Designing a minibinder for a bacterial DUF2283 domain-containing protein

Target sequence: MKSVLLGVRGLDFPGGDGRRVEGTQLFLAYPSEGVIGQESCKVFVQPNSCPSNIQDYIGAEIDVAYNNKGKVIGIEL

Starting binder sequence: MDELEDIIDEINEVFAINMADAEDEIARERRRNSSSSTGELEEIIRRGIERLRSAFDRILSRSSSSRARRIARSYIRQFYRQLSEKIRQ

The two are predicted to dock like this:
């Protein structure tokens, strides 16, 4: 799904299972039915699904792939 | 893919997102009003706990795992403890 990348935030928290919870939060904007302008959301992307240079694309349109459970599985820049 | 691993991944992700959101709300409230009462900051924590519980309940409705439920409860305690410490600083 095409989205404008508004921002990124690195997350790194102690997990309840003893592992660290690491990843990147993306702030996205996109057209949506019933919204004048754009709708926005935040998505969590696991490290293995997030390009290491994602911050270079702030302000650009990116293509975010989701699975049928709504989890981000890929990003095309 | 292991269904339990997927459930735990979702719980971890929900926790990470909601923790970051609550920290941001607290920081924004402090910038807006440096003399914000503890009650206003505690309300941010309380709302965050409600969002976290709601999201966890949705995820856990797909699982009978006692381990997943234990992890979710631990996250609720961690959320409260860490943010309560943060607003006292």
């Amino acid at each position: 799904m095409k989205s404008v990348l508004l921002g990124v935030r690195g997350l790194d928290f102690p997990g309840g299972d003893g592992r660290r919870v690491e990843g990147t939060q993306l702030f996205l904007a996109y057209p949506s039915e019933g919204v004048i302008g754009q709708e926005s959301c935040k998505v969590f992307v696991q490290p293995n699904s997030c390009p290491s240079n994602i911050q270079d694309y702030i302000g650009a349109e990116i293509d975010v792939a989701y699975n049928n459970k709504g989890k981000v599985i890929g990003i095309e820049l | 893919m292991d269904e339990l691993e997927d459930i735990i991944d979702e719980i971890n992700e929900v926790f990470a997102i909601n923790m970051a959101d609550a920290e941001d709300e607290i920081a924004r409230e402090r910038r807006r009003n440096s003399s914000s009462s503890t009650g206003e900051l505690e309300e941010i924590i309380r709302r965050g706990i409600e969002r976290l519980r709601s999201a966890f309940d949705r995820i856990l409705s797909r699982s009978s795992s006692s381990r997943a439920r234990r992890i979710a409860r631990s996250y609720i305690r961690q959320f409260y403890r860490q943010l309560s410490e943060k607003i006292r600083q």

All structures and binding outcomes here were computed by a model, and none was measured.

1. Ser36→Gly left predicted affinity essentially unchanged. Glycine can make a binder loop like this one more flexible, but the model could not confidently place the binder on the target with either residue. The starting design remained the baseline.

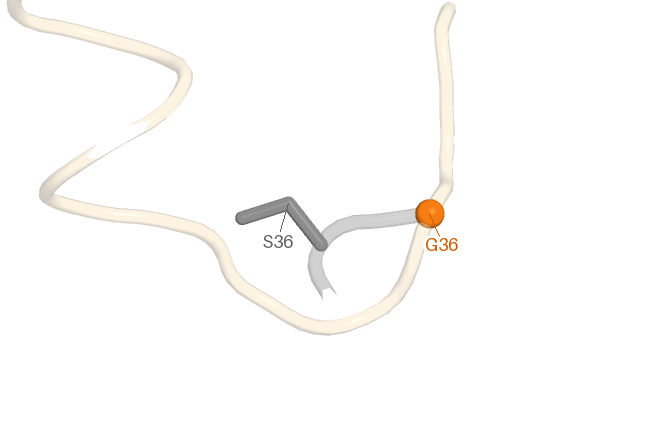
Ser36→Gly, with the old side chain gray, the new one orange and no target residue near enough to draw (these appear blue in the close-ups). These views use one predicted model apiece and draw its polar contacts as dashes; a bond that most other predictions lack is treated as absent in the text.

2. Glu13→Leu + Ala20→Ser + Arg67→Trp made little difference to predicted affinity, although contacts emerged. From the binder's first helix, Leu13 lay against target Phe44 and Lys71, and Ser20 hydrogen-bonded to target Arg9 and Gln25. From the third helix, Trp67 touched target Asp17. These plausible contacts did not add up to a gain.

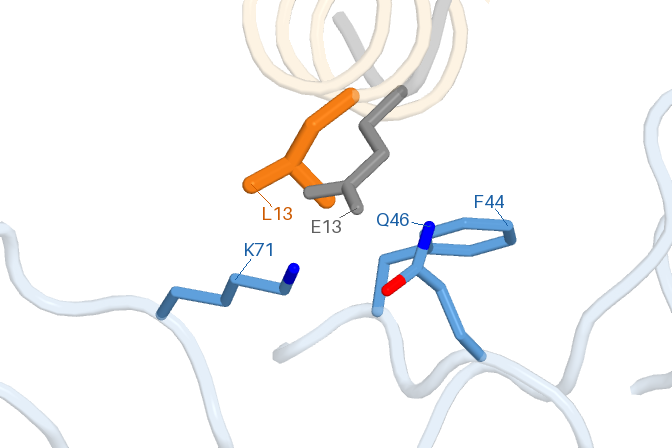
Glu13→Leu with target Phe44, Gln46 and Lys71.

3. Glu13→Gln also held predicted affinity level. It removed a negative charge from the first helix while preserving the side chain's size, and the binder's placement stayed uncertain.

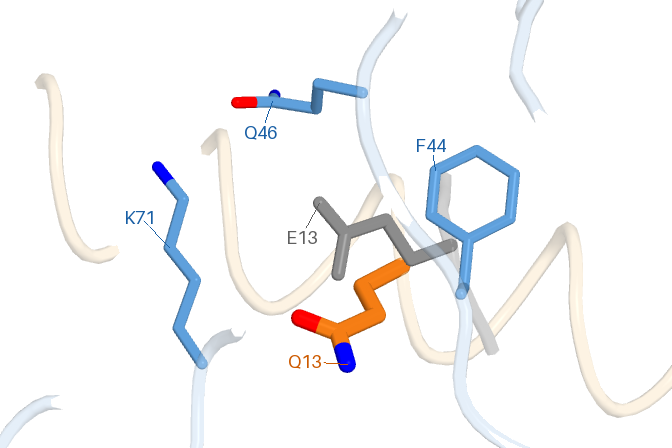
Glu13→Gln with target Phe44, Gln46 and Lys71.

4. With Glu23→Asp, predicted affinity hardly moved. The shorter acid, farther along the first helix, formed no lasting contact with the target.

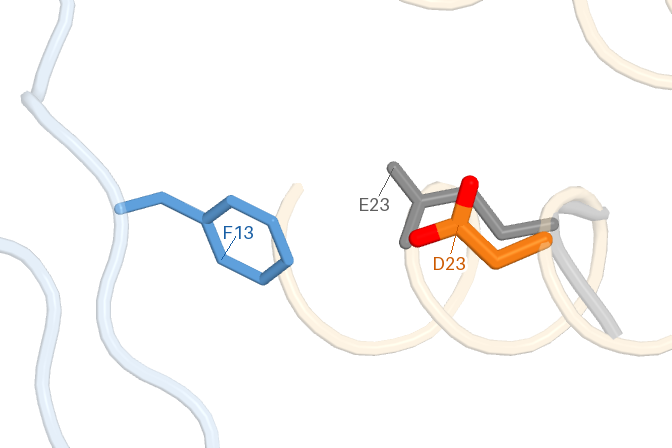
Glu23→Asp with target Phe13.

5. Asp9→Lys had no appreciable effect on predicted affinity. Reversing this charge on the first helix still left the binder without a well-defined position.

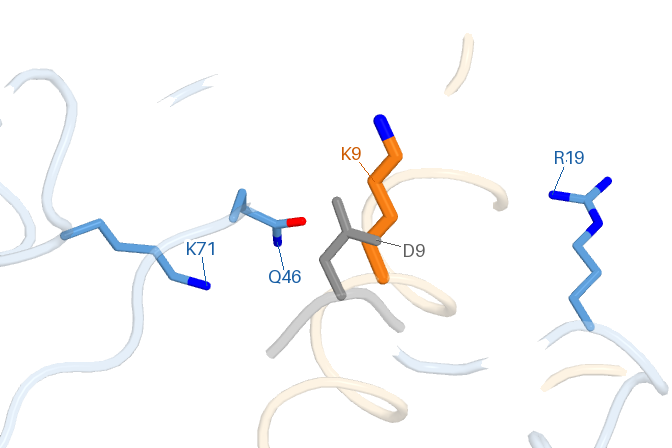
Asp9→Lys with target Arg19, Gln46 and Lys71.

6. Asp9→Asn + Ala20→Leu + Ile71→Val gave about the same predicted affinity as the baseline. Binder Leu20 rested on target Arg9, Leu11 and Gln25, and binder Val71, in the third helix, met target Gly16. Asn9 found no consistent partner. The added nonpolar contact was not enough to displace the baseline.

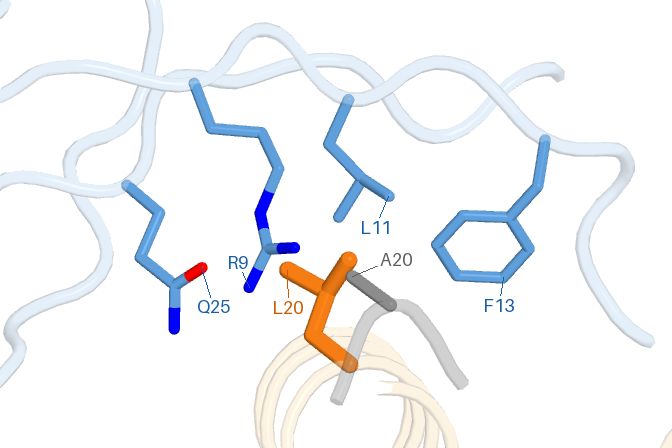
Ala20→Leu with target Arg9, Leu11, Phe13 and Gln25.

7. Asp9→Leu + Phe15→Met + Ala16→Tyr decreased predicted affinity. All three sat in the first helix, and neither baseline nor variant docked reliably. A bulky ring replacing alanine may have been hard to accommodate, but there were no dependable contacts to show it.

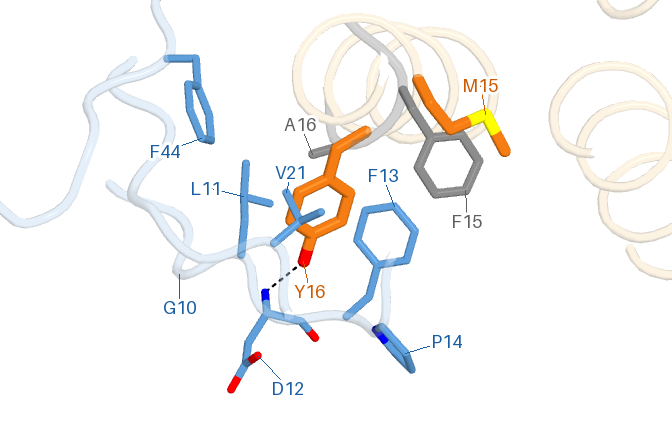
Ala16→Tyr + Phe15→Met amid target residues including Leu11, Phe13, Pro14, Val21 and Phe44.

8. Predicted affinity stayed flat with Glu13→Tyr. An aromatic ring here did no more than glutamine to settle the binder in one place.

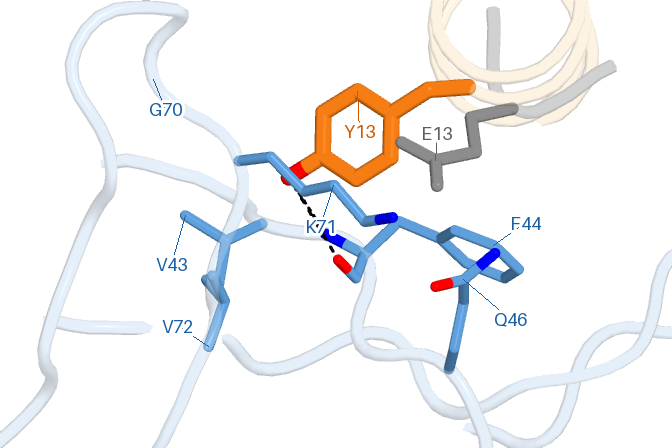
Glu13→Tyr with target residues including Phe44, Gln46 and Lys71.

9. Asp24→Glu was neutral for predicted affinity. The longer side chain gave this first-helix acid more reach, but the binding arrangement remained unresolved.

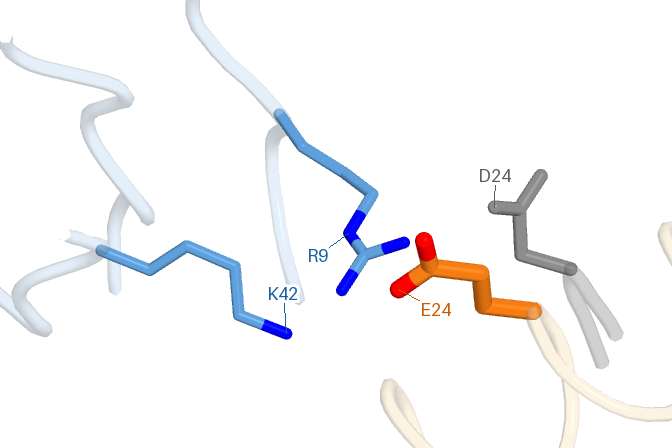
Asp24→Glu with target Arg9 and Lys42.

10. Asp6→Trp + Ala16→Asp + Tyr75→Ser brought a decrease in predicted affinity. The first helix gained a large ring and had an acid moved along it, while the third helix lost a ring. With no reliable placement, the cause could not be traced.

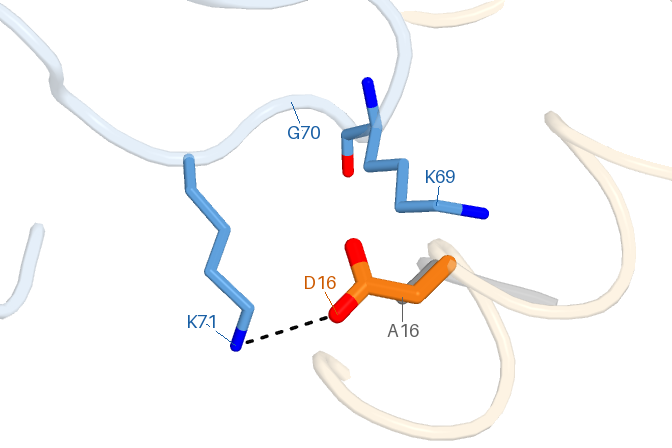
Ala16→Asp with target Lys69, Gly70 and Lys71, the old binder overlaid on the new pose.

11. Asn12→Ser + Ala16→Lys + Met19→Phe + Gln78→Tyr lowered predicted affinity, again without convincing docking. Tyrosine, aspartate and lysine at binder position 16 had now each appeared in a losing variant. That suggested a preference for a small residue, though other mutations always came along.

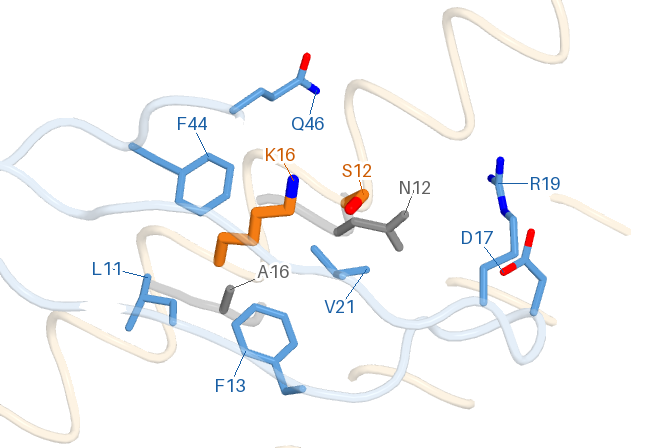
Ala16→Lys + Asn12→Ser with target residues including Phe13, Asp17, Val21 and Phe44.

12. Asn12→Arg produced a large increase in predicted affinity and became the new baseline. Where the asparagine design had lacked a defined position, Arg12 reached from the first helix to form a salt bridge with target Asp17. It also hydrogen-bonded to the backbone of target Arg20 and leaned on target Arg19 and Val21, despite Arg19's matching charge. Arginine combines a long, partly nonpolar stem with a charged, hydrogen-bonding tip, and that reach probably helped anchor the helix.

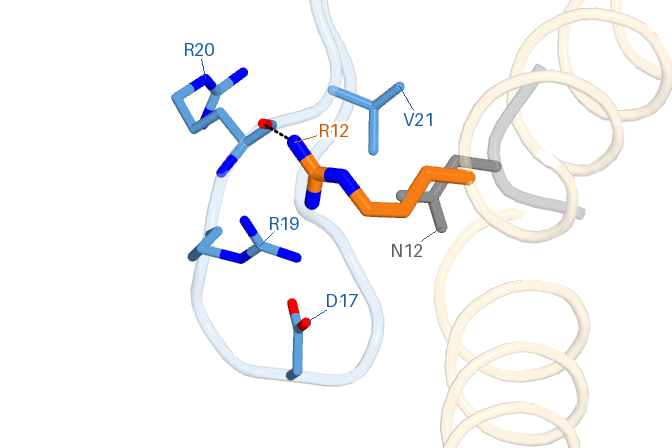
Asn12→Arg with target Asp17, Arg19, Arg20 and Val21.

13. Asp9→Gln + Glu10→Asp + Tyr75→His increased predicted affinity further, and all three were carried forward. Binder Glu10 had only grazed target Lys69, whereas Asp10 formed a salt bridge with target Lys71. Gln9 brushed target Phe44 and Gln46, where Asp9 had lacked a partner. In the third helix, His75 kept tyrosine's contact with target Gly15, Gly16 and Asp17 but gave up Val21, and its hydrogen bond went to the Gly16 backbone instead of Asp17. Binder Phe15 also gained contact with target Gly15, while binder Asp21 lost its salt bridge to target Lys42. The new charge pair and backbone bond were both plausible contributors.

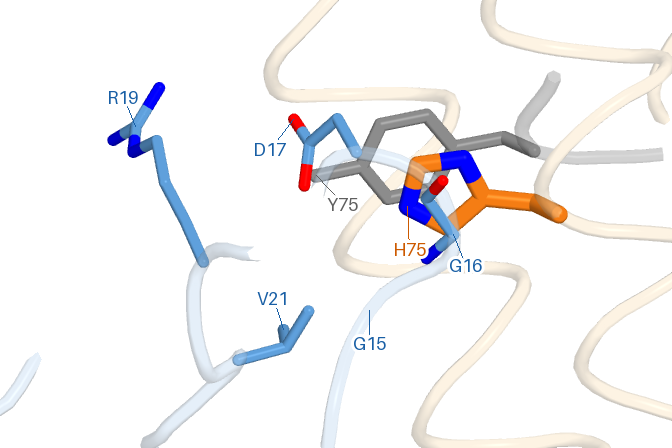
Tyr75→His with target Gly15, Gly16, Asp17, Arg19 and Val21.

14. Asp6→Glu + Ser74→Arg + His75→Thr + Gln78→Phe caused a large decrease in predicted affinity. Binder Glu6 preserved the salt bridge to target Lys69, but the third helix lost much of its hold. Ser74 and His75 had hydrogen-bonded to the backbone of target Gly16, which their replacements merely skimmed. Phe78 still covered target Pro14, Gly15 and Gly16, but could not replace glutamine's hydrogen bond to the Pro14 backbone. Binder Phe15 also left Pro14 and Gly15, and Arg12 lost its backbone bond. Glycines leave the backbone exposed, so this stretch probably suits well-placed hydrogen-bond donors. The baseline stood.

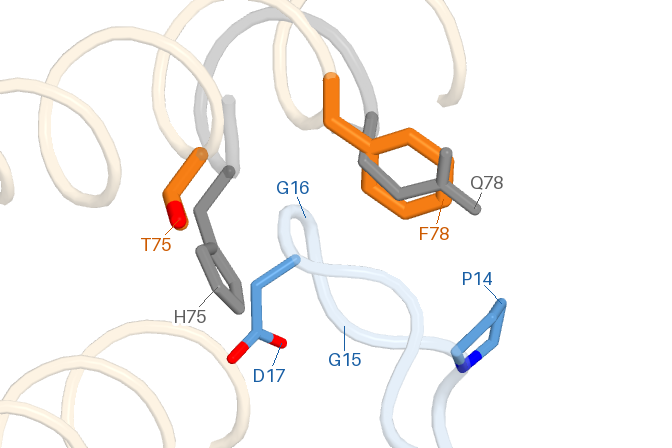
Gln78→Phe + His75→Thr with target Pro14, Gly15, Gly16 and Asp17.

15. Predicted affinity fell steeply with Asp6→Glu + Ala20→Pro + Asp21→Gln + Glu23→Lys. Binder Glu6 again paired with target Lys69, and Pro20 kept alanine's contacts with target Arg9 and Phe13. However, Gln21 traded a salt bridge with target Arg9 for a hydrogen bond to target Lys42, and Lys23 lost glutamate's contact with target Phe13. The binder shifted, with Phe15 and Arg12 shedding the same contacts as in the previous variant. Proline may have distorted the first helix, and the added net positive charge may have suited this basic surface poorly.

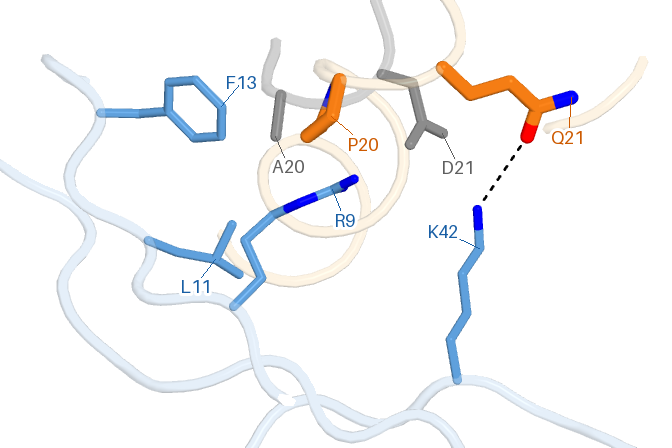
Ala20→Pro + Asp21→Gln with target Arg9, Leu11, Phe13 and Lys42.

16. Asp6→Tyr + Glu13→Ser + Phe15→Trp + Ile17→Thr decreased predicted affinity. Binder positions 6 and 13 lost their salt bridges to target Lys69 and Lys71, respectively, although Ser13 stayed against target Phe44 and hydrogen-bonded to Gln46. Thr17 hardly reached target Gln25 and Phe44, on which isoleucine had rested. Trp15 added target Phe13 to phenylalanine's contacts with Pro14, Gly15 and Val21. Any benefit from the larger ring was apparently outweighed, and the baseline was retained.

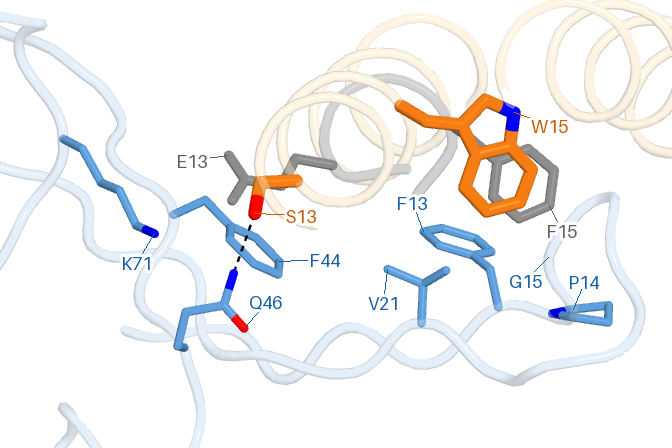
Phe15→Trp + Glu13→Ser with target residues including Phe13, Pro14, Val21, Phe44 and Lys71.

17. Val14→Asp + Ile17→Met + Gln82→Asn + Lys86→Phe increased predicted affinity, making this variant the baseline. Binder Val14 had made no stable contact, but Asp14 joined the acids paired with target Lys71. Met17 retained isoleucine's contacts with target Gln25 and Phe44 and extended to Lys42 and Val43, as suits a longer, flexible side chain. In the third helix, Asn82 stayed against target Pro14 and added a hydrogen bond to its backbone. Phe86, like the lysine before it, did not engage the target. Binder Ala16 moved from target Leu11 and Val21 to Phe13 and Phe44. The gain could not be assigned to one mutation, and it came despite binder Asp6 losing its salt bridge to target Lys69.

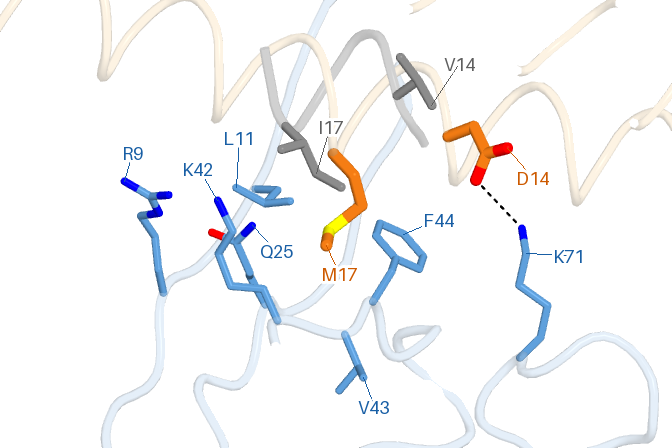
Ile17→Met + Val14→Asp with target residues including Gln25, Lys42, Val43, Phe44 and Lys71.

18. Arg12→His left predicted affinity about where it was, so arginine stayed. Histidine kept the contact with target Val21 but lost the salt bridge to Asp17 and the hydrogen bond to the Arg20 backbone. It also avoided the nearby positive charge of target Arg19. That relief may have offset the losses, or the more developed interface may have depended less on this position.

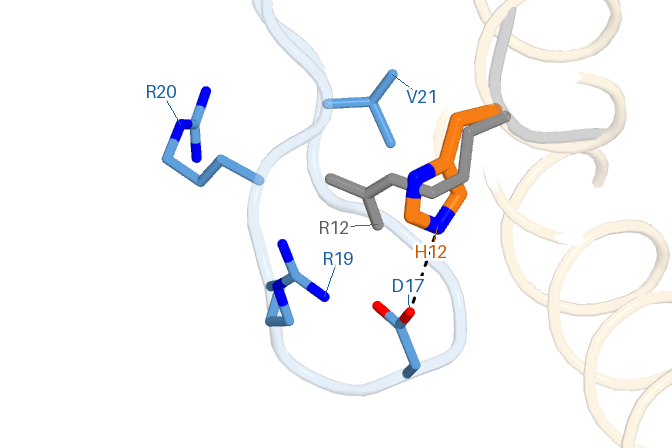
Arg12→His with target Asp17, Arg19, Arg20 and Val21.

The best design was variant 17, which carried Asp9→Gln + Glu10→Asp + Asn12→Arg + Val14→Asp + Ile17→Met + Tyr75→His + Gln82→Asn + Lys86→Phe. It had a confidently modelled interface and far higher predicted affinity than the starting design.

Final binder sequence: MDELEDIIQDIREDFAMNMADAEDEIARERRRNSSSSTGELEEIIRRGIERLRSAFDRILSRSSSSRARRIARSHIRQFYRNLSEFIRQ

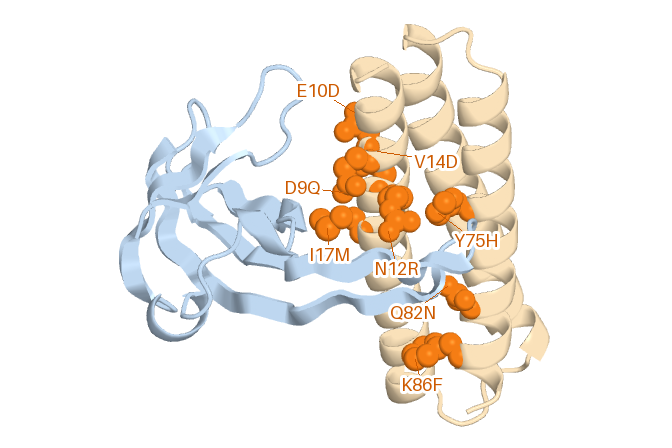
The final complex, with the target pale blue, the binder pale orange and side chains that differ from the start as orange spheres.

For this target, the predictions favor a first helix that combines charge pairing with nonpolar contact. Arginine at binder position 12, facing target Asp17 and Val21, gave the only gain traceable to a single mutation, although histidine served about as well in the finished interface. Acids at binder positions 10, 13 and 14 surround target Lys71, while those at 21 and 24 pair with target Lys42 and Arg9. Between them, the favored pattern is an aromatic residue at 15 against target Pro14, Gly15 and Val21, a small one at 16 against Phe13 and Phe44, and a long nonpolar one at 17 against Gln25 and the Lys42–Phe44 strand.

On the third helix, the predictions favor modest polar side chains at 74, 75, 78 and 82, lying along target Pro14 to Asp17, with His75 and Asn82 hydrogen-bonding to the backbone. They argue against giving up backbone hydrogen bonds there, putting proline in the first helix, placing bulk or charge at 16, shrinking 17, or removing several acids that face the target's basic residues. These cautions all come from combined mutations, so each is less certain taken alone.